Designing a minibinder against an archaeal DUF424 protein

A tyrosine on an exposed strand marks this site on the archaeal DUF424 domain-containing protein. Its backbone pairs with a strand of the 65-residue starting minibinder, while its ring meets the binder's helix. All structures and binding outcomes here are computed predictions, not measurements.

Target sequence: MPAPSPKWRRMDHKGFSVRTAAFQGRVLVNICDEELVGKVVEEGKLKVHLSKEFYSGEVVEKGEALRLIRTCSVVNLAGERSVSLAVENEIGTPEAIREIEDVPFLMIYKFSG

Starting binder: MKLSKEEESEILKDAKEIVLFMFHQIEGEIEIEDVEIIGDFVVAKVSVNDEPNYIILKAEEEEEQ

The predicted pose of the binder on its target:
């Protein structure tokens, strides 16, 4: 393997693009498979931009993405890897997945008991 | 899901705000027509450029802190 650099990645170890925001004194996170950032998907008149402004922040590895999925109060996931990460760990459910042009989206809202 | 009246009101209020936040990634004119809690799901009925659509969220109780 080549020596790592800040920008180097193996294709089979792609990361996740994450952006956090404050939401009502809580934390909201938008997570997108890094390879999908910049993509536009549509169905009928619904056109969704996986924009850098919405998802740009850091590219993180799987462990950190899962930590954010577990700890943030609002979790917005785009892409097969991001959505699978949550569902595989029993956060969210396949019944709430919306697919648009083969890109799954999953939104999770965690309320205080 | 067992929810008090206050909890339902808070979830619906927060869901509307989350949906409005998501509009930044959706192109066009978007309006929220209704937001309901159905089982473990929050379903927002929306209009996207005058075409009916929906946004769905999975509601879950917060993990222990």
């Amino acid at each position: 393997m080549p020596a790592p650099s800040p920008k180097w990645r193996r294709m089979d170890h792609k990361g996740f693009s994450v952006r956090t925001a404050a939401f009502q004194g809580r934390v909201l996170v938008n997570i997108c498979d890094e390879e999908l950032v910049g993509k536009v998907v549509e169905e009928g008149k619904l056109k969704v931009h996986l924009s850098k402004e919405f998802y740009s922040g850091e590219v993180v590895e799987k462990g950190e993405a899962l930590r954010l999925i577990r700890t943030c109060s609002v979790v917005n996931l785009a892409g097969e890897r991001s959505v699978s990460l949550a569902v595989e760990n029993e956060i969210g459910t396949p019944e709430a997945i919306r697919e648009i042009e083969d890109v799954p989206f999953l939104m999770i809202y965690k309320f205080s008991g | 899901m067992k929810l008090s009246k206050e909890e339902e009101s808070e979830i619906l209020k927060d869901a509307k705000e989350i949906v409005l936040f998501m509009f930044h990634q959706i192109e066009g004119e978007i309006e929220i027509e209704d937001v309901e809690i159905i089982g473990d799901f929050v379903v927002a009925k929306v209009s996207v450029n005058d075409e009916p659509n929906y946004i769905i969220l999975k509601a879950e109780e917060e993990e222990e802190q």

That tyrosine is target Y109. Every substitution is made in the working design, meaning the best binder so far.

Round 1. L3→I + D14→A + E51→D + I56→L alters contacts across the interface. Binder D14 forms a salt bridge with target R26 and a hydrogen bond with Y109; the others touch target F111, K45 and A96, respectively. The variant scores far below the start, with no reliable placement on the target. Losing the D14 carboxylate is one plausible cause.

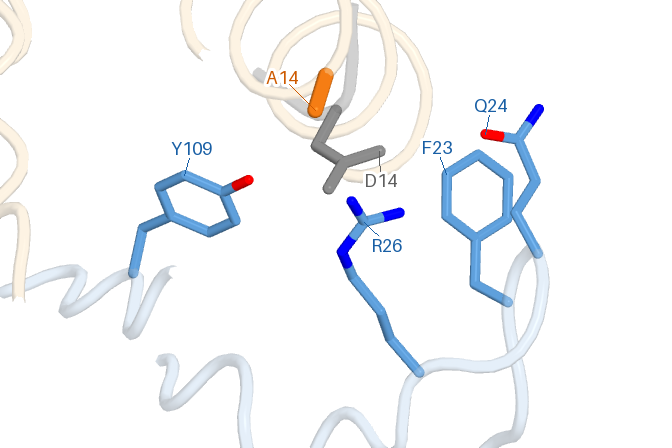
D14→A near target F23, R26 and Y109, with the old side chain gray, the new orange and the target's residues blue. In every panel, a dashed line is a polar contact in that particular model; the discussion ignores those that don't recur across predictions.

Round 2. In K13→Y + I18→V + V48→L + E51→D, binder I18 lies against target F23, V74 and Y109, while binder V48 and E51 meet target L46 and K45. K13 has no steady partner. This scores far below the working design. Its docking is uncertain, though shortening I18 could loosen the helix's packing.

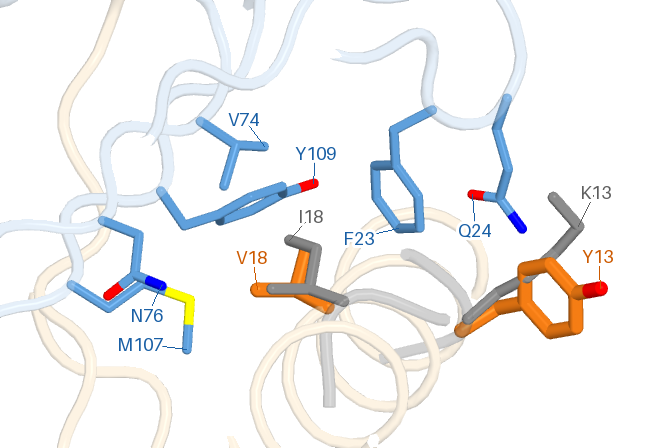
I18→V and K13→Y, with target F23, Q24, V74 and Y109.

Round 3. N49→T + N53→V + Y54→W + E63→Y replaces binder N53 and Y54, both hydrogen-bonded to target R98. N49 touches target K45, and E63 has no regular contact. The result scores far below the start. No dependable complex emerges; disrupted bonding to R98 may contribute.

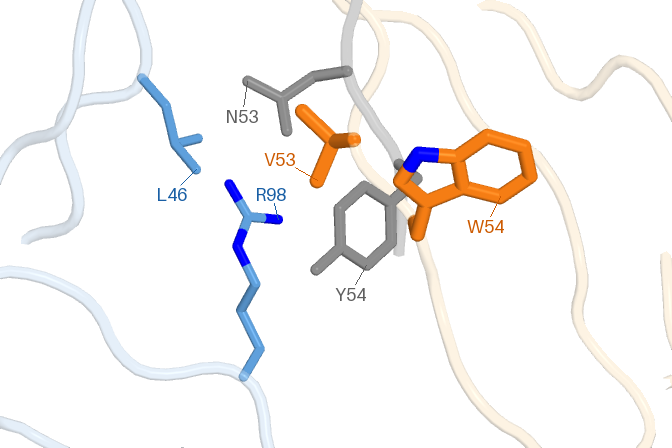
Y54→W and N53→V laid onto the earlier pose, beside target L46 and R98.

Round 4. E60→W changes a binder residue that pairs backbones with target Y109 and F111, touches I91 and I108, and bonds to the G92 backbone. Alone, it scores far below the working design. The binding mode is unresolved, but an indole is probably too bulky beside the paired strands.

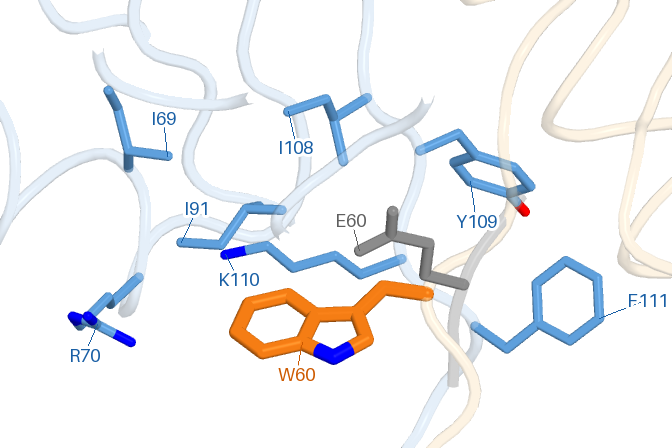
E60→W among target I91, I108, Y109 and F111.

Round 5. Next is I11→V + M22→I + E27→G + E63→K. Binder I11 touches target Y109 and F111, M22 meets target F54, N76 and M107, and E27 bonds to target K47 and H49. The set scores far below the start and finds no convincing pose. Glycine may loosen the loop, although no substitution is isolated.

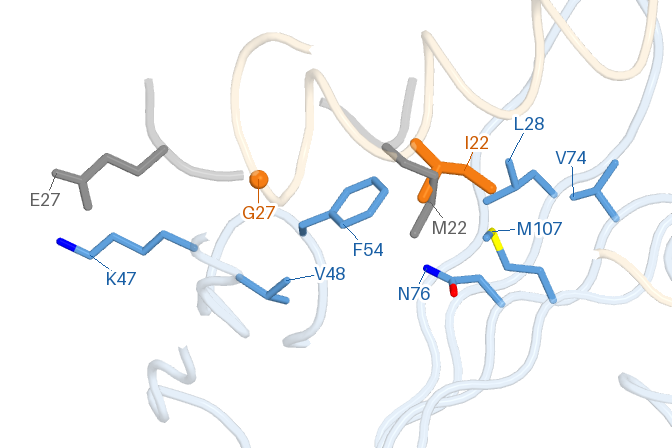
M22→I and E27→G, with target K47, F54, N76 and M107.

Round 6. I56→V + A59→G + E61→D + E62→Q runs along the binder's pairing strand and just beyond. I56 touches target A96, and the other three contact target F111. It scores far below the working design, leaving no trustworthy contacts. Glycine's flexibility might destabilize the strand.

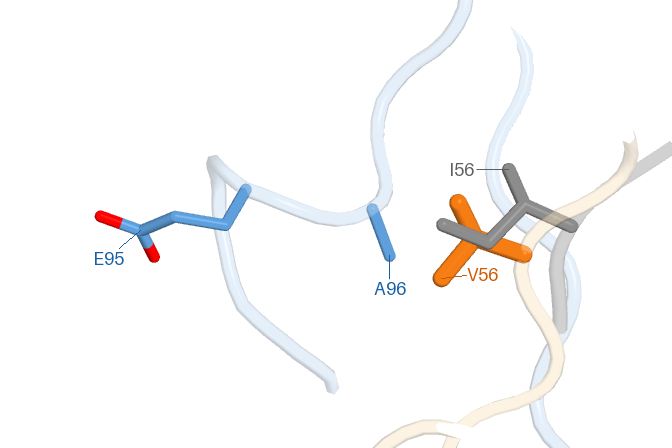
I56→V laid onto the earlier pose, near target E95 and A96.

Round 7. L3→P + E10→D + Q25→E + E62→D includes binder Q25, which rests on target V48 and F54 and bonds to H49 and Y55. L3 and E62 meet target F111; E10 grazes target Y109. The variant scores far below the start. Its placement is unclear, but partly burying a charge at binder position 25 could be costly.

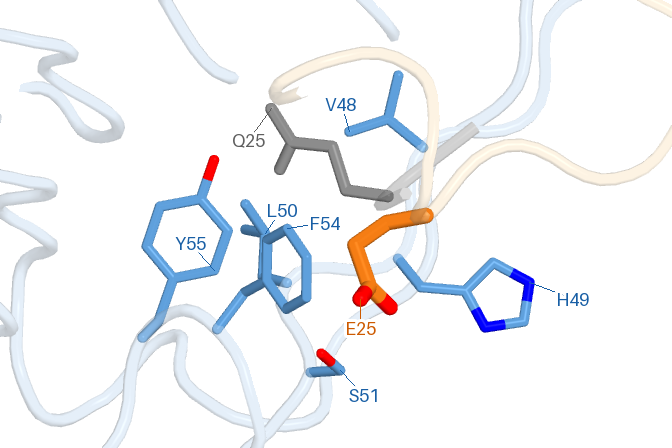
Q25→E beside target V48, H49, F54 and Y55.

Round 8. I18→A trims the binder side chain lying against target F23, V74 and Y109. This one change scores far below the working design. Alanine reaches only target F23, while binder M22 loses target F54 and binder Y54 loses a hydrogen bond to target R98. Isoleucine's bulk apparently seats the helix, with effects well beyond its own patch.

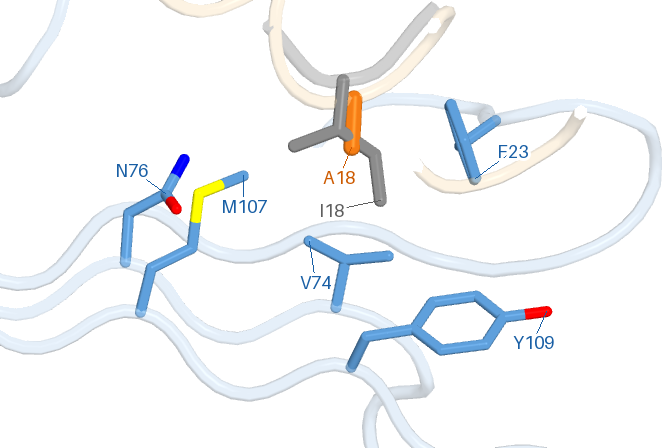
I18→A facing target F23, V74 and Y109.

Round 9. E10→R + I11→Q + Q25→P + N49→S changes two binder residues beside target Y109, the glutamine bonded to target H49 and Y55, and a contact with target K45. The combination scores far below the start, without a credible pose. Proline may distort the helix end, and glutamine may suit the aromatic surface less than isoleucine does.

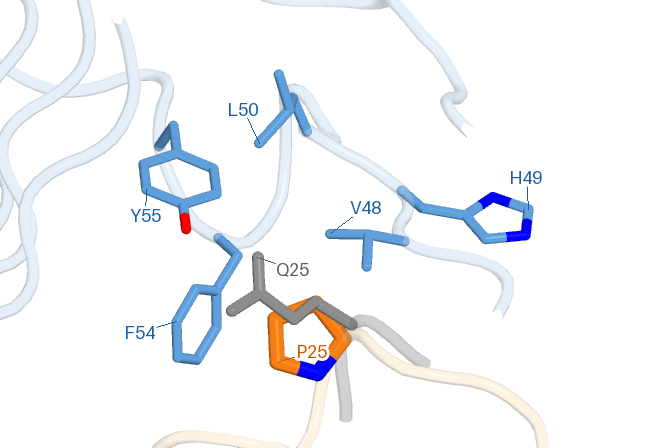
Q25→P near target H49, F54 and Y55.

Round 10. E61→R reverses the charge of a binder residue touching target F111 and G113. It scores above the start and becomes the working design. Arginine keeps only the F111 contact, and binder E62 loses its hydrogen bond to target S112. The contacts do not explain the gain; reduced repulsion within the binder's acidic tail might.

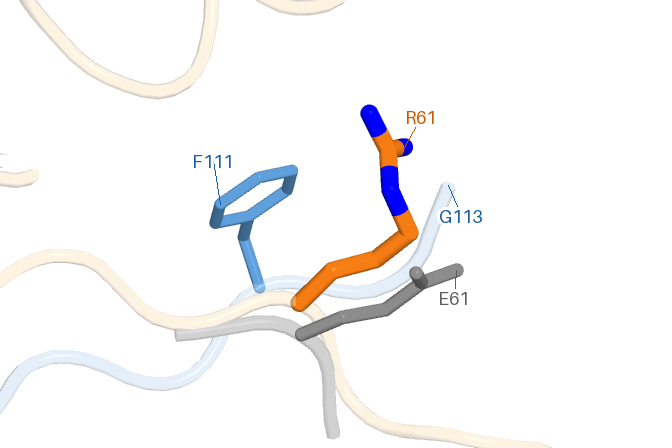
E61→R beside target F111 and G113.

Round 11. E17→A shortens a binder residue that leans on target F23 and now bonds to Q24. It scores about level with the working design and is not kept. Alanine still touches F23, suggesting that the carboxylate and its hydrogen bond are dispensable.

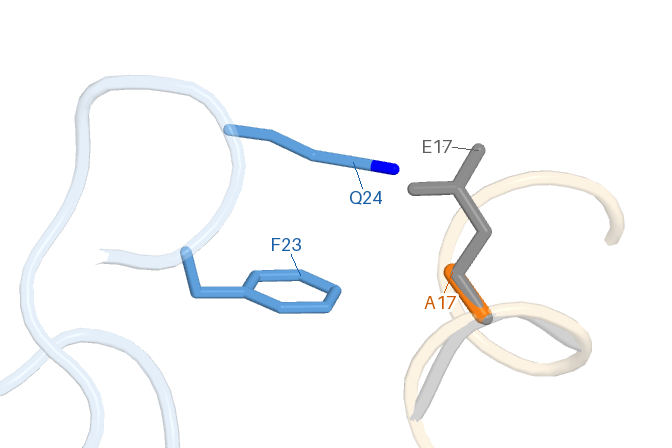
E17→A with target F23 and Q24.

Round 12. E10→I + D14→Q + Q25→Y + E27→D revisits the binder's polar contacts. E10 skims target Y109, D14 and E27 form salt bridges with target R26 and K47, and Q25 bonds to target Y55. This scores far below the working design. Both bridges and the Y55 bond disappear, which probably outweighs new links from binder Y25 to target N30 and binder E62 to target R26.

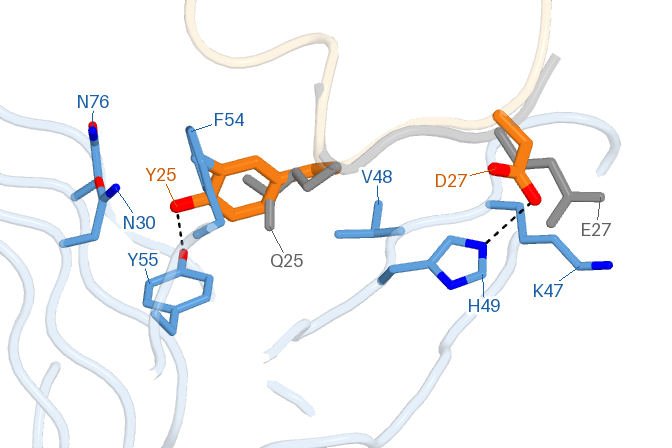
Q25→Y and E27→D, with target N30, K47, H49 and Y55.

Round 13. K13→R + I56→P + K58→S + A59→I centers on the binder strand. I56 touches target A96, K58 meets target G92 and T93, and A59 meets target F111; K13 brushes target Q24. Scoring above the working design, all four are carried forward. S58 retains the backbone pairing and bonds to the target T93 backbone, P56 adds target R98, and I59 adds target Y109. R13 has no steady contact, so a closer strand fit is the likelier explanation.

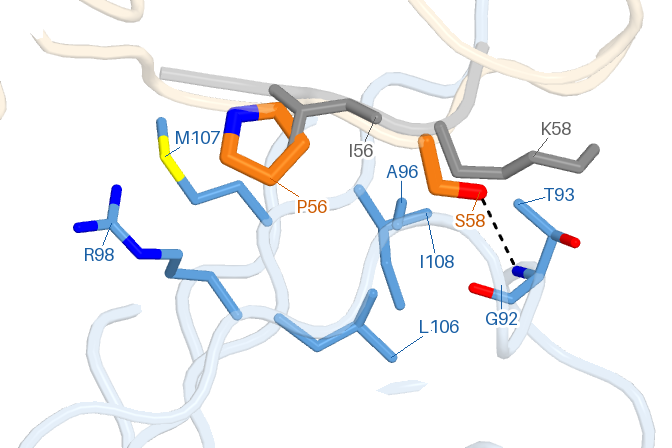
K58→S and I56→P, with target G92, T93, A96 and R98.

Round 14. E17→F + Q25→V + I26→D + E51→L changes binder contacts with target F23, Y55, L46 and K45, respectively. The variant scores below the working design. D26 gains a salt bridge to target K47, but V25 and L51 lose their predecessors' hydrogen bonds, and binder E27 no longer pairs with the K47 backbone. The new bridge seems insufficient compensation.

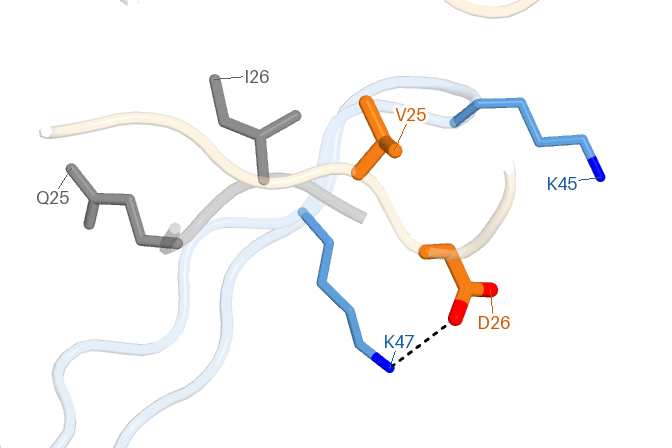
Q25→V and I26→D near target K45 and K47, with the old binder laid onto the new pose.

Round 15. In M22→I + I26→Y + G28→V + E60→K, binder M22 touches target F54, N76 and M107, I26 touches target L46, and G28 has no steady partner. E60 bonds to target G92 and pairs with Y109 and F111. The set scores above the working design and is adopted. Y26 reaches target V48 and L50 and hydrogen-bonds to Y55 and N76. I22 gives up target F54, V28 makes only glancing contact, and K60 keeps just the backbone pairing. Tyrosine's ring and hydroxyl plausibly suit this partly polar patch, though its contribution is not isolated.

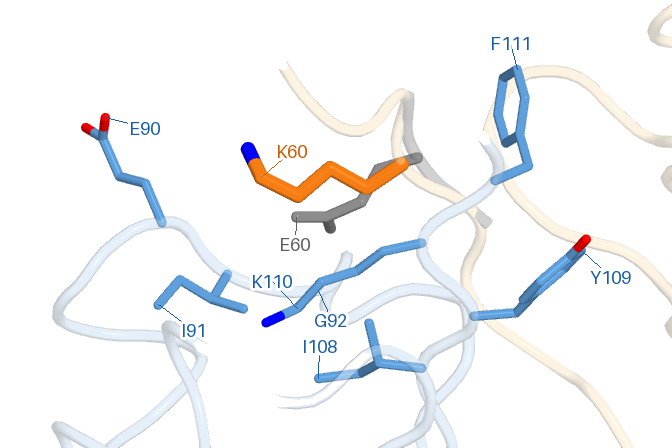
E60→K with target E90, G92, Y109 and F111.

Round 16. L12→K + E17→P + Y26→N + D40→K replaces that tyrosine, along with binder E17 on target F23, D40 near target T93 and E95, and the noncontacting L12. It scores far below the working design. N26 merely grazes target H49, and P17 hardly reaches target F23. Lost tyrosine contacts and a proline inside the helix are both likely liabilities.

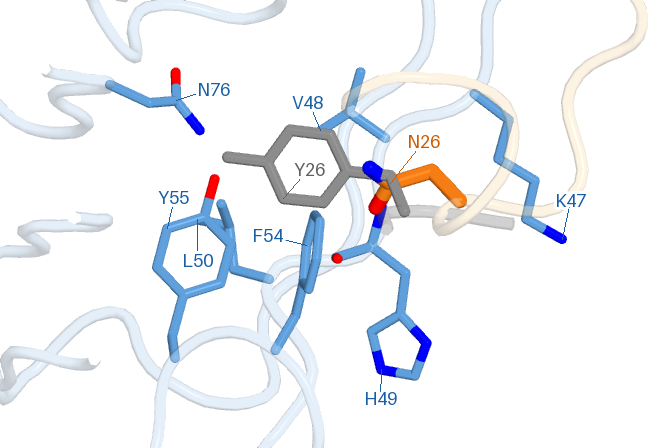
Y26→N among target V48, L50, Y55 and N76.

The best design comes from round 15, includes the substitutions of rounds 10 and 13, and scores far above the start with a confidently predicted interface.

Final binder: MKLSKEEESEILRDAKEIVLFIFHQYEVEIEIEDVEIIGDFVVAKVSVNDEPNYIPLSIKREEEQ

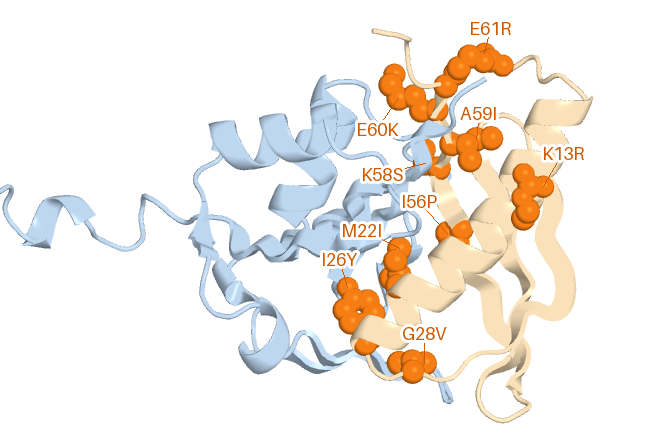
The final complex, with the target pale blue, the binder pale orange and side chains that differ from the start as orange spheres.

The predictions favor a binder strand whose backbone at positions 58, 60 and 62 pairs with target M107, Y109 and F111. The preferred strand has proline at 56, a small hydrogen-bonding serine at 58 and aliphatic side chains at 57 and 59. Position 60 accommodates glutamate or lysine, but not tryptophan. Arginine at 61 is the only gain shown alone.

On the binder helix, they favor hydrophobic bulk at 18, an acid at 14 facing target R26, glutamine at 25, and a tyrosine at 26 that both packs and hydrogen-bonds; position 17 tolerates alanine. Support for 14, 25 and 26 comes from combined substitutions. The clearest things to avoid are alanine at 18 and tryptophan at 60, followed more tentatively by proline in the helix, glycine in the strand and loss of the hydrogen bonds to target R98.